Nanobody edits against a Trichodesmium hydrolase

An arginine on a strand near the N terminus marks the binding site on the target, 1,4-dihydroxy-2-naphthoyl-CoA hydrolase from Trichodesmium erythraeum. All structures and binding outcomes here are predictions, computed in silico rather than measured.

Target: MSFYYRRIVHFQDTDAAGVVYFVNVLAICHEAYEASLAAFDINLKVFFSNQEIAIPIIHANVDFRRPMFCGDELTIELMPKTWGDDEFEISYQVFLKEVGKKWAARASTKHVCIHPQSKSRQKLSDEIRRWLLSFQTF

Starting nanobody: EVQLVESGGGVVQPGGSLRLSCAASGFTFSFYPMSWVRQAPGKGPEWVSSIITKGKLKLYADSVKGRFTISRDNSKNTLYLQMNSLRPEDTALYYCARDRVYDANTGTYGGFDHSSQGTLVTVSS

Predicted complex (target, then binder):
Amino acid sequence: MSFYYRRIVHFQDTDAAGVVYFVNVLAICHEAYEASLAAFDINLKVFFSNQEIAIPIIHANVDFRRPMFCGDELTIELMPKTWGDDEFEISYQVFLKEVGKKWAARASTKHVCIHPQSKSRQKLSDEIRRWLLSFQTF
Amino acid sequence: EVQLVESGGGVVQPGGSLRLSCAASGFTFSFYPMSWVRQAPGKGPEWVSSIITKGKLKLYADSVKGRFTISRDNSKNTLYLQMNSLRPEDTALYYCARDRVYDANTGTYGGFDHSSQGTLVTVSS
Repeated sequence: MSFYYRRIVHFQDTDAAGVVYFVNVLAICHEAYEASLAAFDINLKVFFSNQEIAIPIIHANVDFRRPMFCGDELTIELMPKTWGDDEFEISYQVFLKEVGKKWAARASTKHVCIHPQSKSRQKLSDEIRRWLLSFQTF
Repeated sequence: EVQLVESGGGVVQPGGSLRLSCAASGFTFSFYPMSWVRQAPGKGPEWVSSIITKGKLKLYADSVKGRFTISRDNSKNTLYLQMNSLRPEDTALYYCARDRVYDANTGTYGGFDHSSQGTLVTVSS
């Protein structure tokens, strides 16, 4: 089951041609990720400042189909999946207005769990595993 | 525009039954999991029940499990809540929402708009 994040394209998302700048698609997708964590009652300030667990992104990609302009309403469909005990991937589809047949952009990000000091891989926290499981119960 | 219109509320005695309906328009209903949420006087919103897009999986709050049944008819764009064995503590404004949707423009879950009124259920002797 997906999570859906709705937002309007802001002026600052766009480049000189009035189209969403390609880097900002990933930033918008990250807003959806943050919103999904907050919706699951994860405290973002604590989560992103945790000194024992870090979950960096090690890979990202974006595909573009249609330009998105300032004032456009977007729906971002977010679907995470696990790759094992210490990593997960998030798939994003970006739609103009409502979810439909054709995405305007899509992205994916690969997340790995590490101990910040040793940089060693470690298991995802119970909190994140429960968040991941909330997408699989449907 | 997205619209969700609730109906079927009313006044019933404890132990009574009601069936709530939610008519959806302005979006592809079959693409979204749906929820019932209630708000008792002076309380915050409380999740009641959810149903997946095809209707096979249904979830309930512990307070209503065994008494309430959620269902949907995707051909009619309609969500239902059958409420049996009603108790005074079930008294609330009931509204439906798209599950797992956050609108950053309004800061709301489920895409509530200002026109949504919900349907009032009052359980009293």

Numbering runs sequentially along each chain, without an antibody scheme, and edits are always to the binder. In the starting design, the first baseline, binder residues 100 to 105 in CDR3 run alongside the target strand carrying that arginine, Arg6.

The first mutant is Leu57→Met/Tyr102→Asp. Leu57 touches target Phe138, while Tyr102 lies against Phe3, Tyr5 and Ala35 and pairs its backbone with the strand. The mutant is disfavored by the calculation, and no reliable pose emerges. Putting a charge on a hydrophobic patch is a plausible cause, though the edits are not separated.

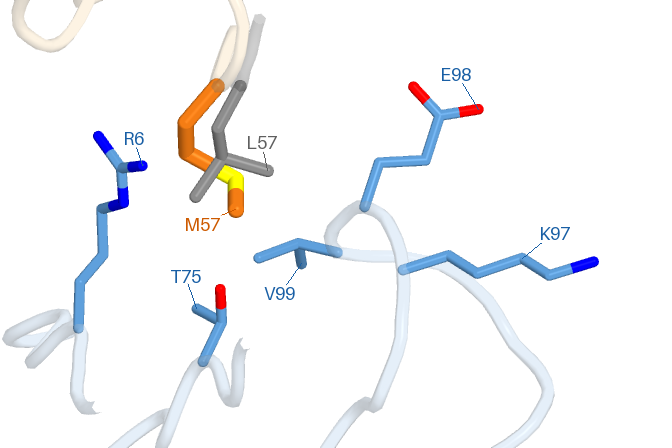
Leu57→Met near target Arg6, Glu98 and Val99, with the old binder overlaid on the new pose (old side chain gray, new orange, target blue). Here and below, any dashes link polar atoms that lie close in one sampled model; the description keeps to bonds found in a majority of the models.

Next is Tyr32→Phe/Ile52→Gly/Tyr109→Phe. Tyr32 touches target Tyr4 and hydrogen-bonds to Glu98, Ile52 has no stable partner, and Tyr109 rests on target Ala39. The calculation strongly favors the trio, which becomes the baseline. Phe109 keeps its contact, while Phe32 and Gly52 only graze the target. The binder appears to resettle, with its Phe31, Pro33 and Thr53 reaching target Arg130, Ala39 and Phe40, respectively. That shift may explain the gain, but no single edit can be credited.

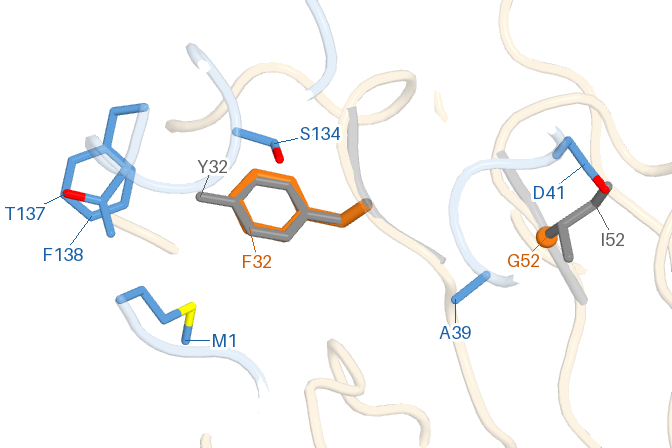
Tyr32→Phe/Ile52→Gly near target Met1, Ala39, Asp41 and Ser134, with the old binder overlaid on the new pose.

Phe31→Tyr/Thr53→Ser alters a ring lying on target Arg130, Leu133 and Ser134, and a threonine bonded to target Phe40 and Asp41. The pair is disfavored. Ser53 keeps those bonds, but Tyr31 leaves Arg130 and binder Lys54 loses its salt bridge to target Glu127. These losses may account for the drop.

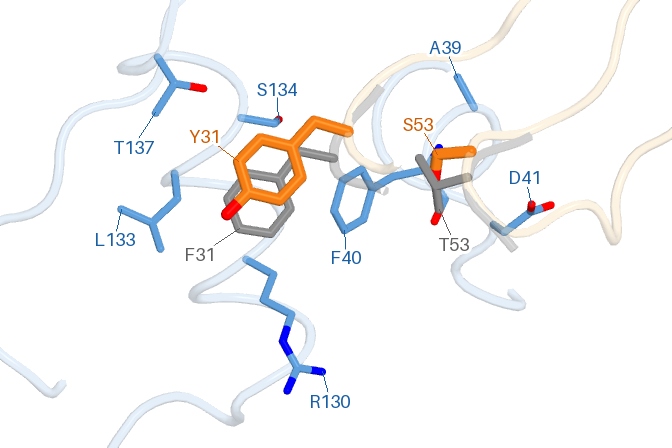
Phe31→Tyr/Thr53→Ser with target Phe40, Asp41, Arg130 and Leu133.

In Pro33→Trp/Lys56→Glu, the old residues touch target Ala39 and Asp41, respectively. This mutant is strongly disfavored. Trp33 still reaches Ala39, but Glu56 disengages. Repulsion from Asp41 is a likely contributor, and the bulky indole may add to it.

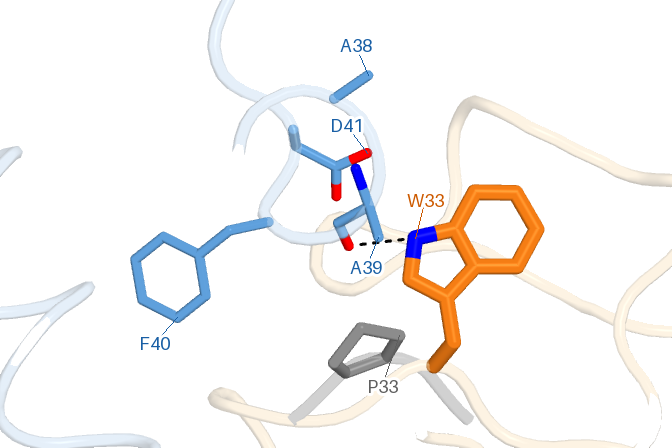
Pro33→Trp with target Ala38 through Asp41.

Phe27→Ile/Lys56→His/Asn105→Glu follows. Phe27 grazes target Phe138, Lys56 lies against target Asp41, and Asn105 contacts target Arg7 and Ile8. The calculation disfavors the set. Ile27 settles on Phe138 and Glu105 adds a hydrogen bond to target His10, but His56 holds Asp41 by backbone alone. The contacts give no clear cause.

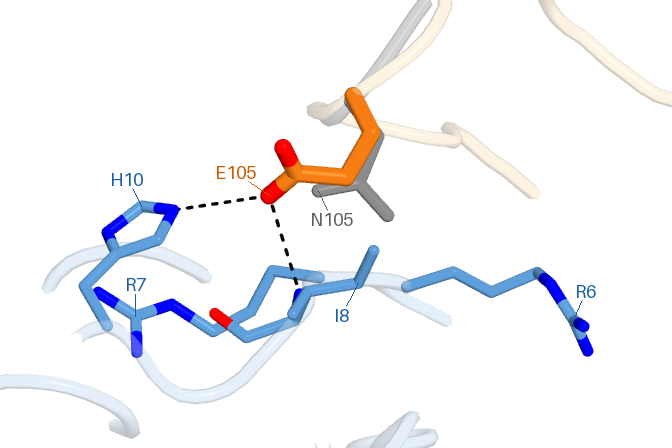
Asn105→Glu with target Arg7, Ile8 and His10.

Pro33→Phe/Arg98→Tyr replaces the proline on target Ala39 and an arginine that skims target Met1 and Phe138. The calculation is indifferent, so the baseline stays. Phe33 adds target Phe3 and Tyr98 leans on Phe138, without evident benefit.

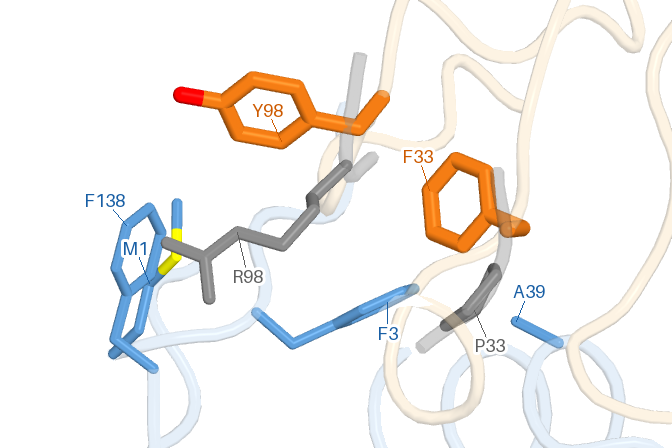
Pro33→Phe/Arg98→Tyr with target Met1, Phe3, Ala39 and Phe138.

Leu57→Asn changes a residue that meets target Asp41 only through its backbone. It is neither favored nor disfavored, and is set aside. The amide hydrogen-bonds to Asp41 and the target's Ala38 backbone, perhaps merely replacing bonds to water.

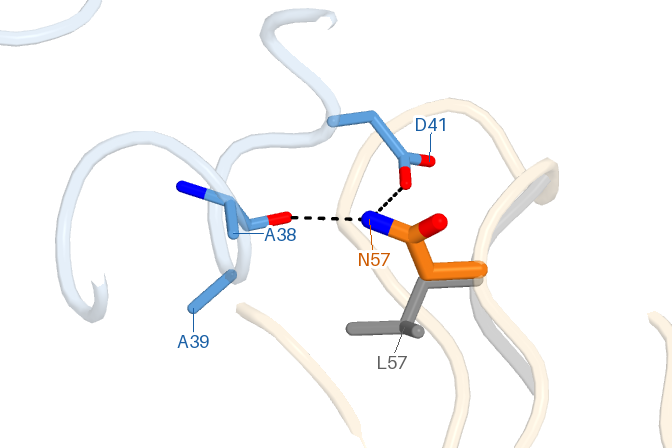
Leu57→Asn with target Ala38, Ala39 and Asp41.

In Pro33→Val/Arg100→Leu, the proline touches target Ala39, while the arginine touches target Met1, hydrogen-bonds to Ser134 and pairs backbones with Tyr4. The calculation strongly disfavors this mutant. Val33 keeps Ala39. Leu100 keeps the pairing and reaches target Phe40, but cannot bond to Ser134, suggesting that the position suits a polar side chain.

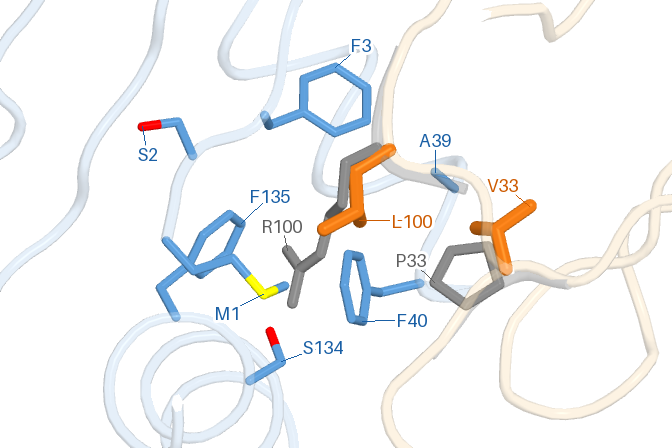
Pro33→Val/Arg100→Leu with target Met1, Ala39, Phe40 and Ser134.

Arg100→Gly/Phe112→Leu replaces the same arginine and a phenylalanine with no lasting target contact. It is strongly disfavored and yields no dependable pose. Glycine may loosen the paired strand, or Phe112 may support the loop from within.

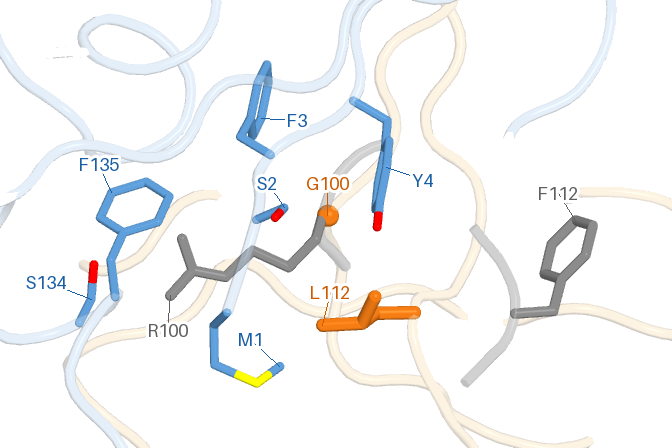
Arg100→Gly/Phe112→Leu with target Met1, Tyr4 and Ser134.

Gly52→Thr adds a side chain where CDR2 only brushes target Ala39 and Asp41. Strongly favored by the calculation, it becomes the baseline. Thr52 fits against both residues and hydrogen-bonds to Asp41, while its neighbor Thr53 pairs backbones with Ala39. A small hydroxyl-bearing residue seems to fill the gap while giving the carboxylate a donor.

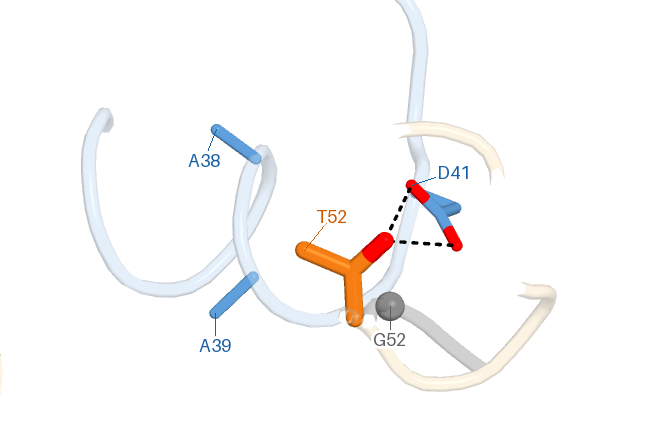
Gly52→Thr with target Ala38, Ala39 and Asp41.

Asn105→Gly changes an amide that touches target Arg7 and Ile8 and bonds to the Ile8 backbone. The edit is slightly disfavored. Glycine retains none of these contacts, so they appear to help modestly.

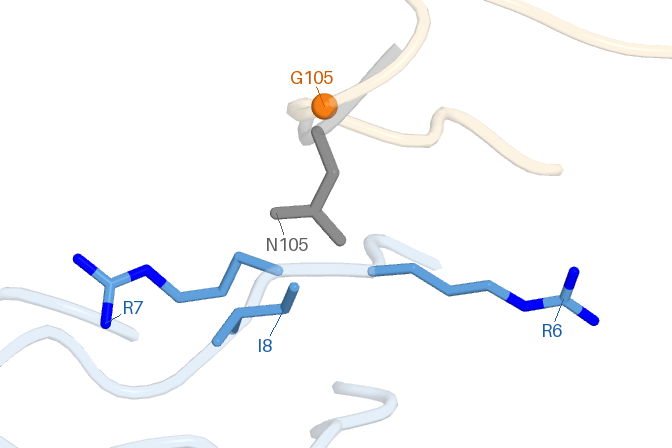
Asn105→Gly with target Arg6, Arg7 and Ile8.

Phe32→Val/Asp103→Gln replaces residues resting on target Met1 and Arg6, respectively. The calculation disfavors it by a wide margin. Val32 falls out of contact, while Gln103 hydrogen-bonds to Arg6. The cost could lie in the missing ring, the missing negative charge beside Arg6, or both.

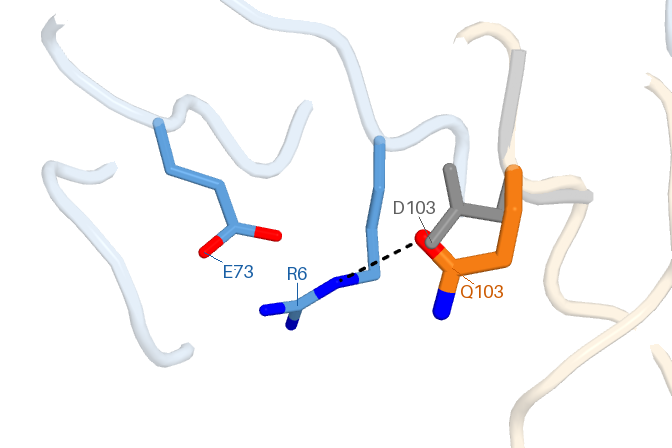
Asp103→Gln with target Arg6 and Glu73.

In Pro33→Val/Lys54→Leu, the proline sits on target Ala39 and the lysine on target Asp41. The pair is favored and carried forward as the baseline. Both contacts persist, Leu54 also reaches target Arg130, and binder Ser30 and Thr53 gain hydrogen bonds to that arginine. Leucine may suit it better than a like-charged lysine, though valine's share is unknown. Val33's presence here also points to Leu100 as the earlier liability.

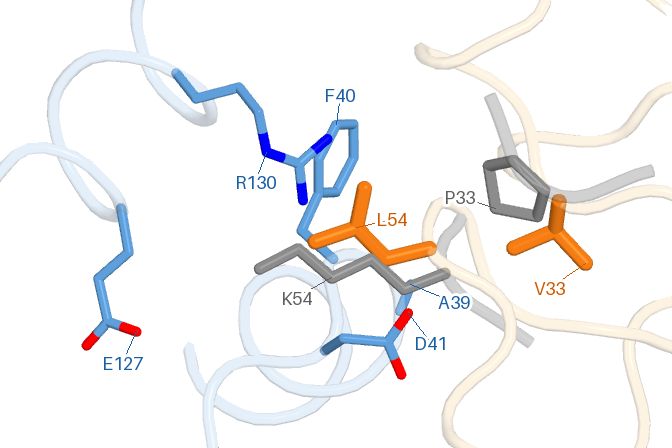
Pro33→Val/Lys54→Leu with target Ala39, Asp41 and Arg130.

Thr52→Trp/Asn105→Glu changes the threonine bonded to target Asp41 and the asparagine on target Arg7 and Ile8. This pair is strongly disfavored. Trp52 gives up Asp41 and Ala39 for target Ala38, and binder Val33 and Thr53 lose contacts with Ala39. Glu105 trades Arg7 for target His10. Crowding at position 52 seems likely, although Glu105 has appeared in a disfavored mutant before.

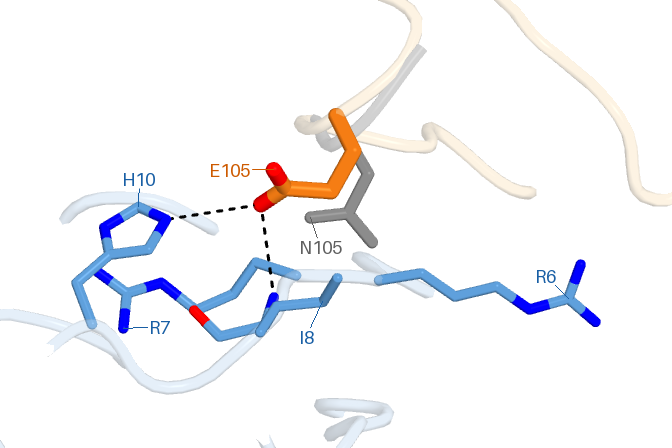
Asn105→Glu with target Arg6, Arg7, Ile8 and His10.

Phe31→Tyr now comes alone, at a ring touching target Leu133 and Ser134. The calculation shows no preference, and Phe31 stays. Tyr31 keeps both contacts and adds target Arg130. The hydroxyl seems tolerated, which casts suspicion on Ser53 in the earlier pair, albeit on a different baseline.

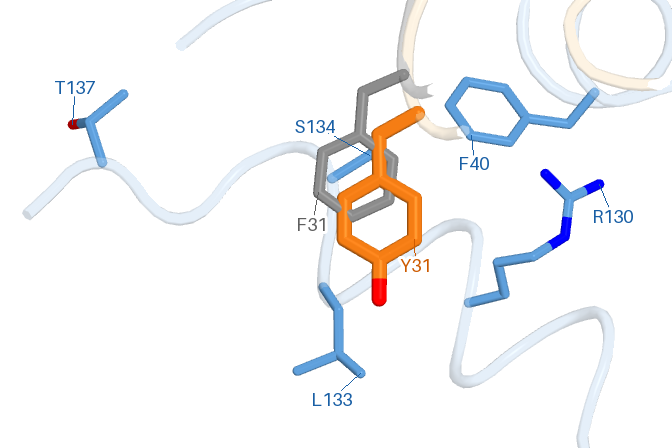
Phe31→Tyr with target Arg130, Leu133 and Ser134.

Thr53→Val/Leu57→Lys/Arg100→Asn spans two loops. Thr53 contacts target Ala39, Phe40 and Arg130, Leu57 bonds to target Asp41, and Arg100 bridges the target's N terminus, Phe40 and Ser134. The result is neutral and is not kept. Val53 preserves the backbone pairing with Ala39, and Lys57 only skims Asp41. Asn100 still bonds to the backbones of target Ser2 and Tyr4, so a shorter polar residue may suffice.

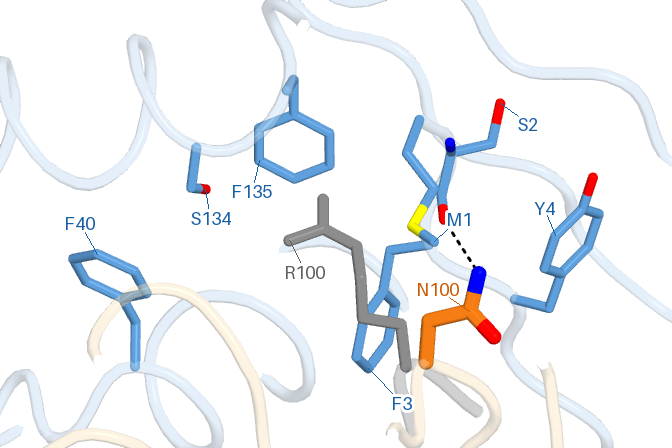
Arg100→Asn with target Met1, Ser2, Tyr4 and Ser134.

Gly55→Tyr puts a ring on a residue whose backbone bonds to target Asp41. Neither version is favored, and glycine remains. Tyr55 makes the same bond, and its ring apparently finds no partner.

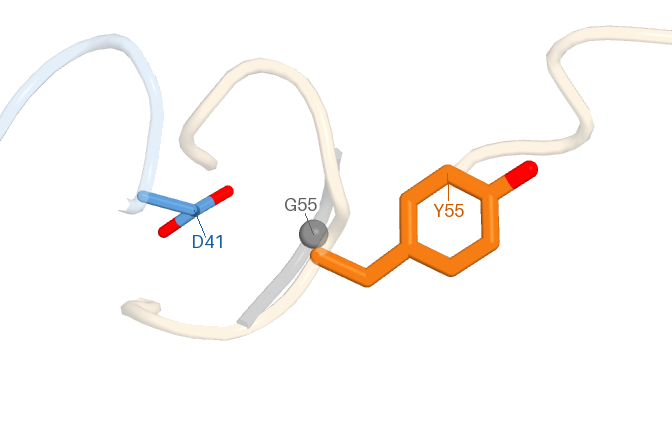
Gly55→Tyr with target Asp41.

Phe31→Tyr/Ala104→Tyr changes the ring on target Leu133 and Ser134, plus an alanine that touches target Tyr5 and pairs backbones with Arg6. The calculation puts it level with the baseline, which stands. Tyr31 adds target Thr137, and Tyr104 adds target Arg7 and His10. The preserved backbone pairing may matter more than the extra surface.

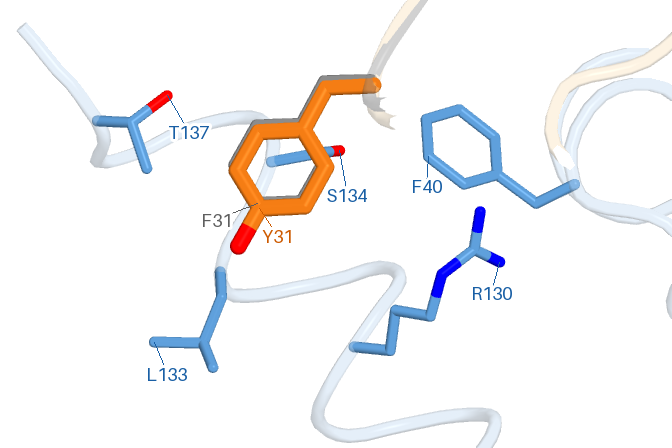
Phe31→Tyr with target Leu133, Ser134 and Thr137.

The best design carries Tyr32→Phe/Pro33→Val/Ile52→Thr/Lys54→Leu/Tyr109→Phe. It is strongly favored over the start, and its interface is predicted with confidence.

Final nanobody: EVQLVESGGGVVQPGGSLRLSCAASGFTFSFFVMSWVRQAPGKGPEWVSSITTLGKLKLYADSVKGRFTISRDNSKNTLYLQMNSLRPEDTALYYCARDRVYDANTGTFGGFDHSSQGTLVTVSS

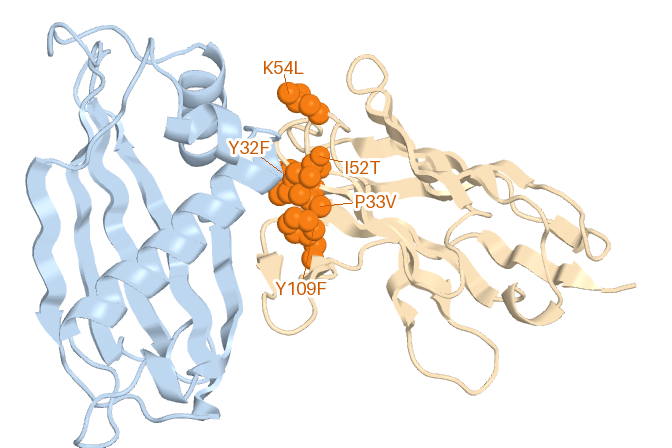
The final complex, with the target pale blue, the binder pale orange and side chains that differ from the start as orange spheres.

The predictions favor a binder whose CDR3 pairs its backbone with target Tyr4 and Arg6. That loop carries a polar residue at 100, Tyr102 on the target's Phe3, Tyr5 and Ala35 patch, Asp103 beside Arg6 and, less critically, Asn105 at target Ile8. They also favor a CDR2 that surrounds target Asp41 with backbone hydrogen bonds, with the small donor Thr52 as the clearest single gain. Aromatic residues at binder positions 31 and 32 and hydrophobic ones at 33 and 54 complete the surface.

The choices to avoid, inferred from combined edits, are acids at binder positions 56, 102 and perhaps 105, a bulky ring at 52, leucine or glycine at 100, and Val32 together with Gln103. Extra contacts from binder positions 57, 98 or 104 bring no evident gain in predicted binding.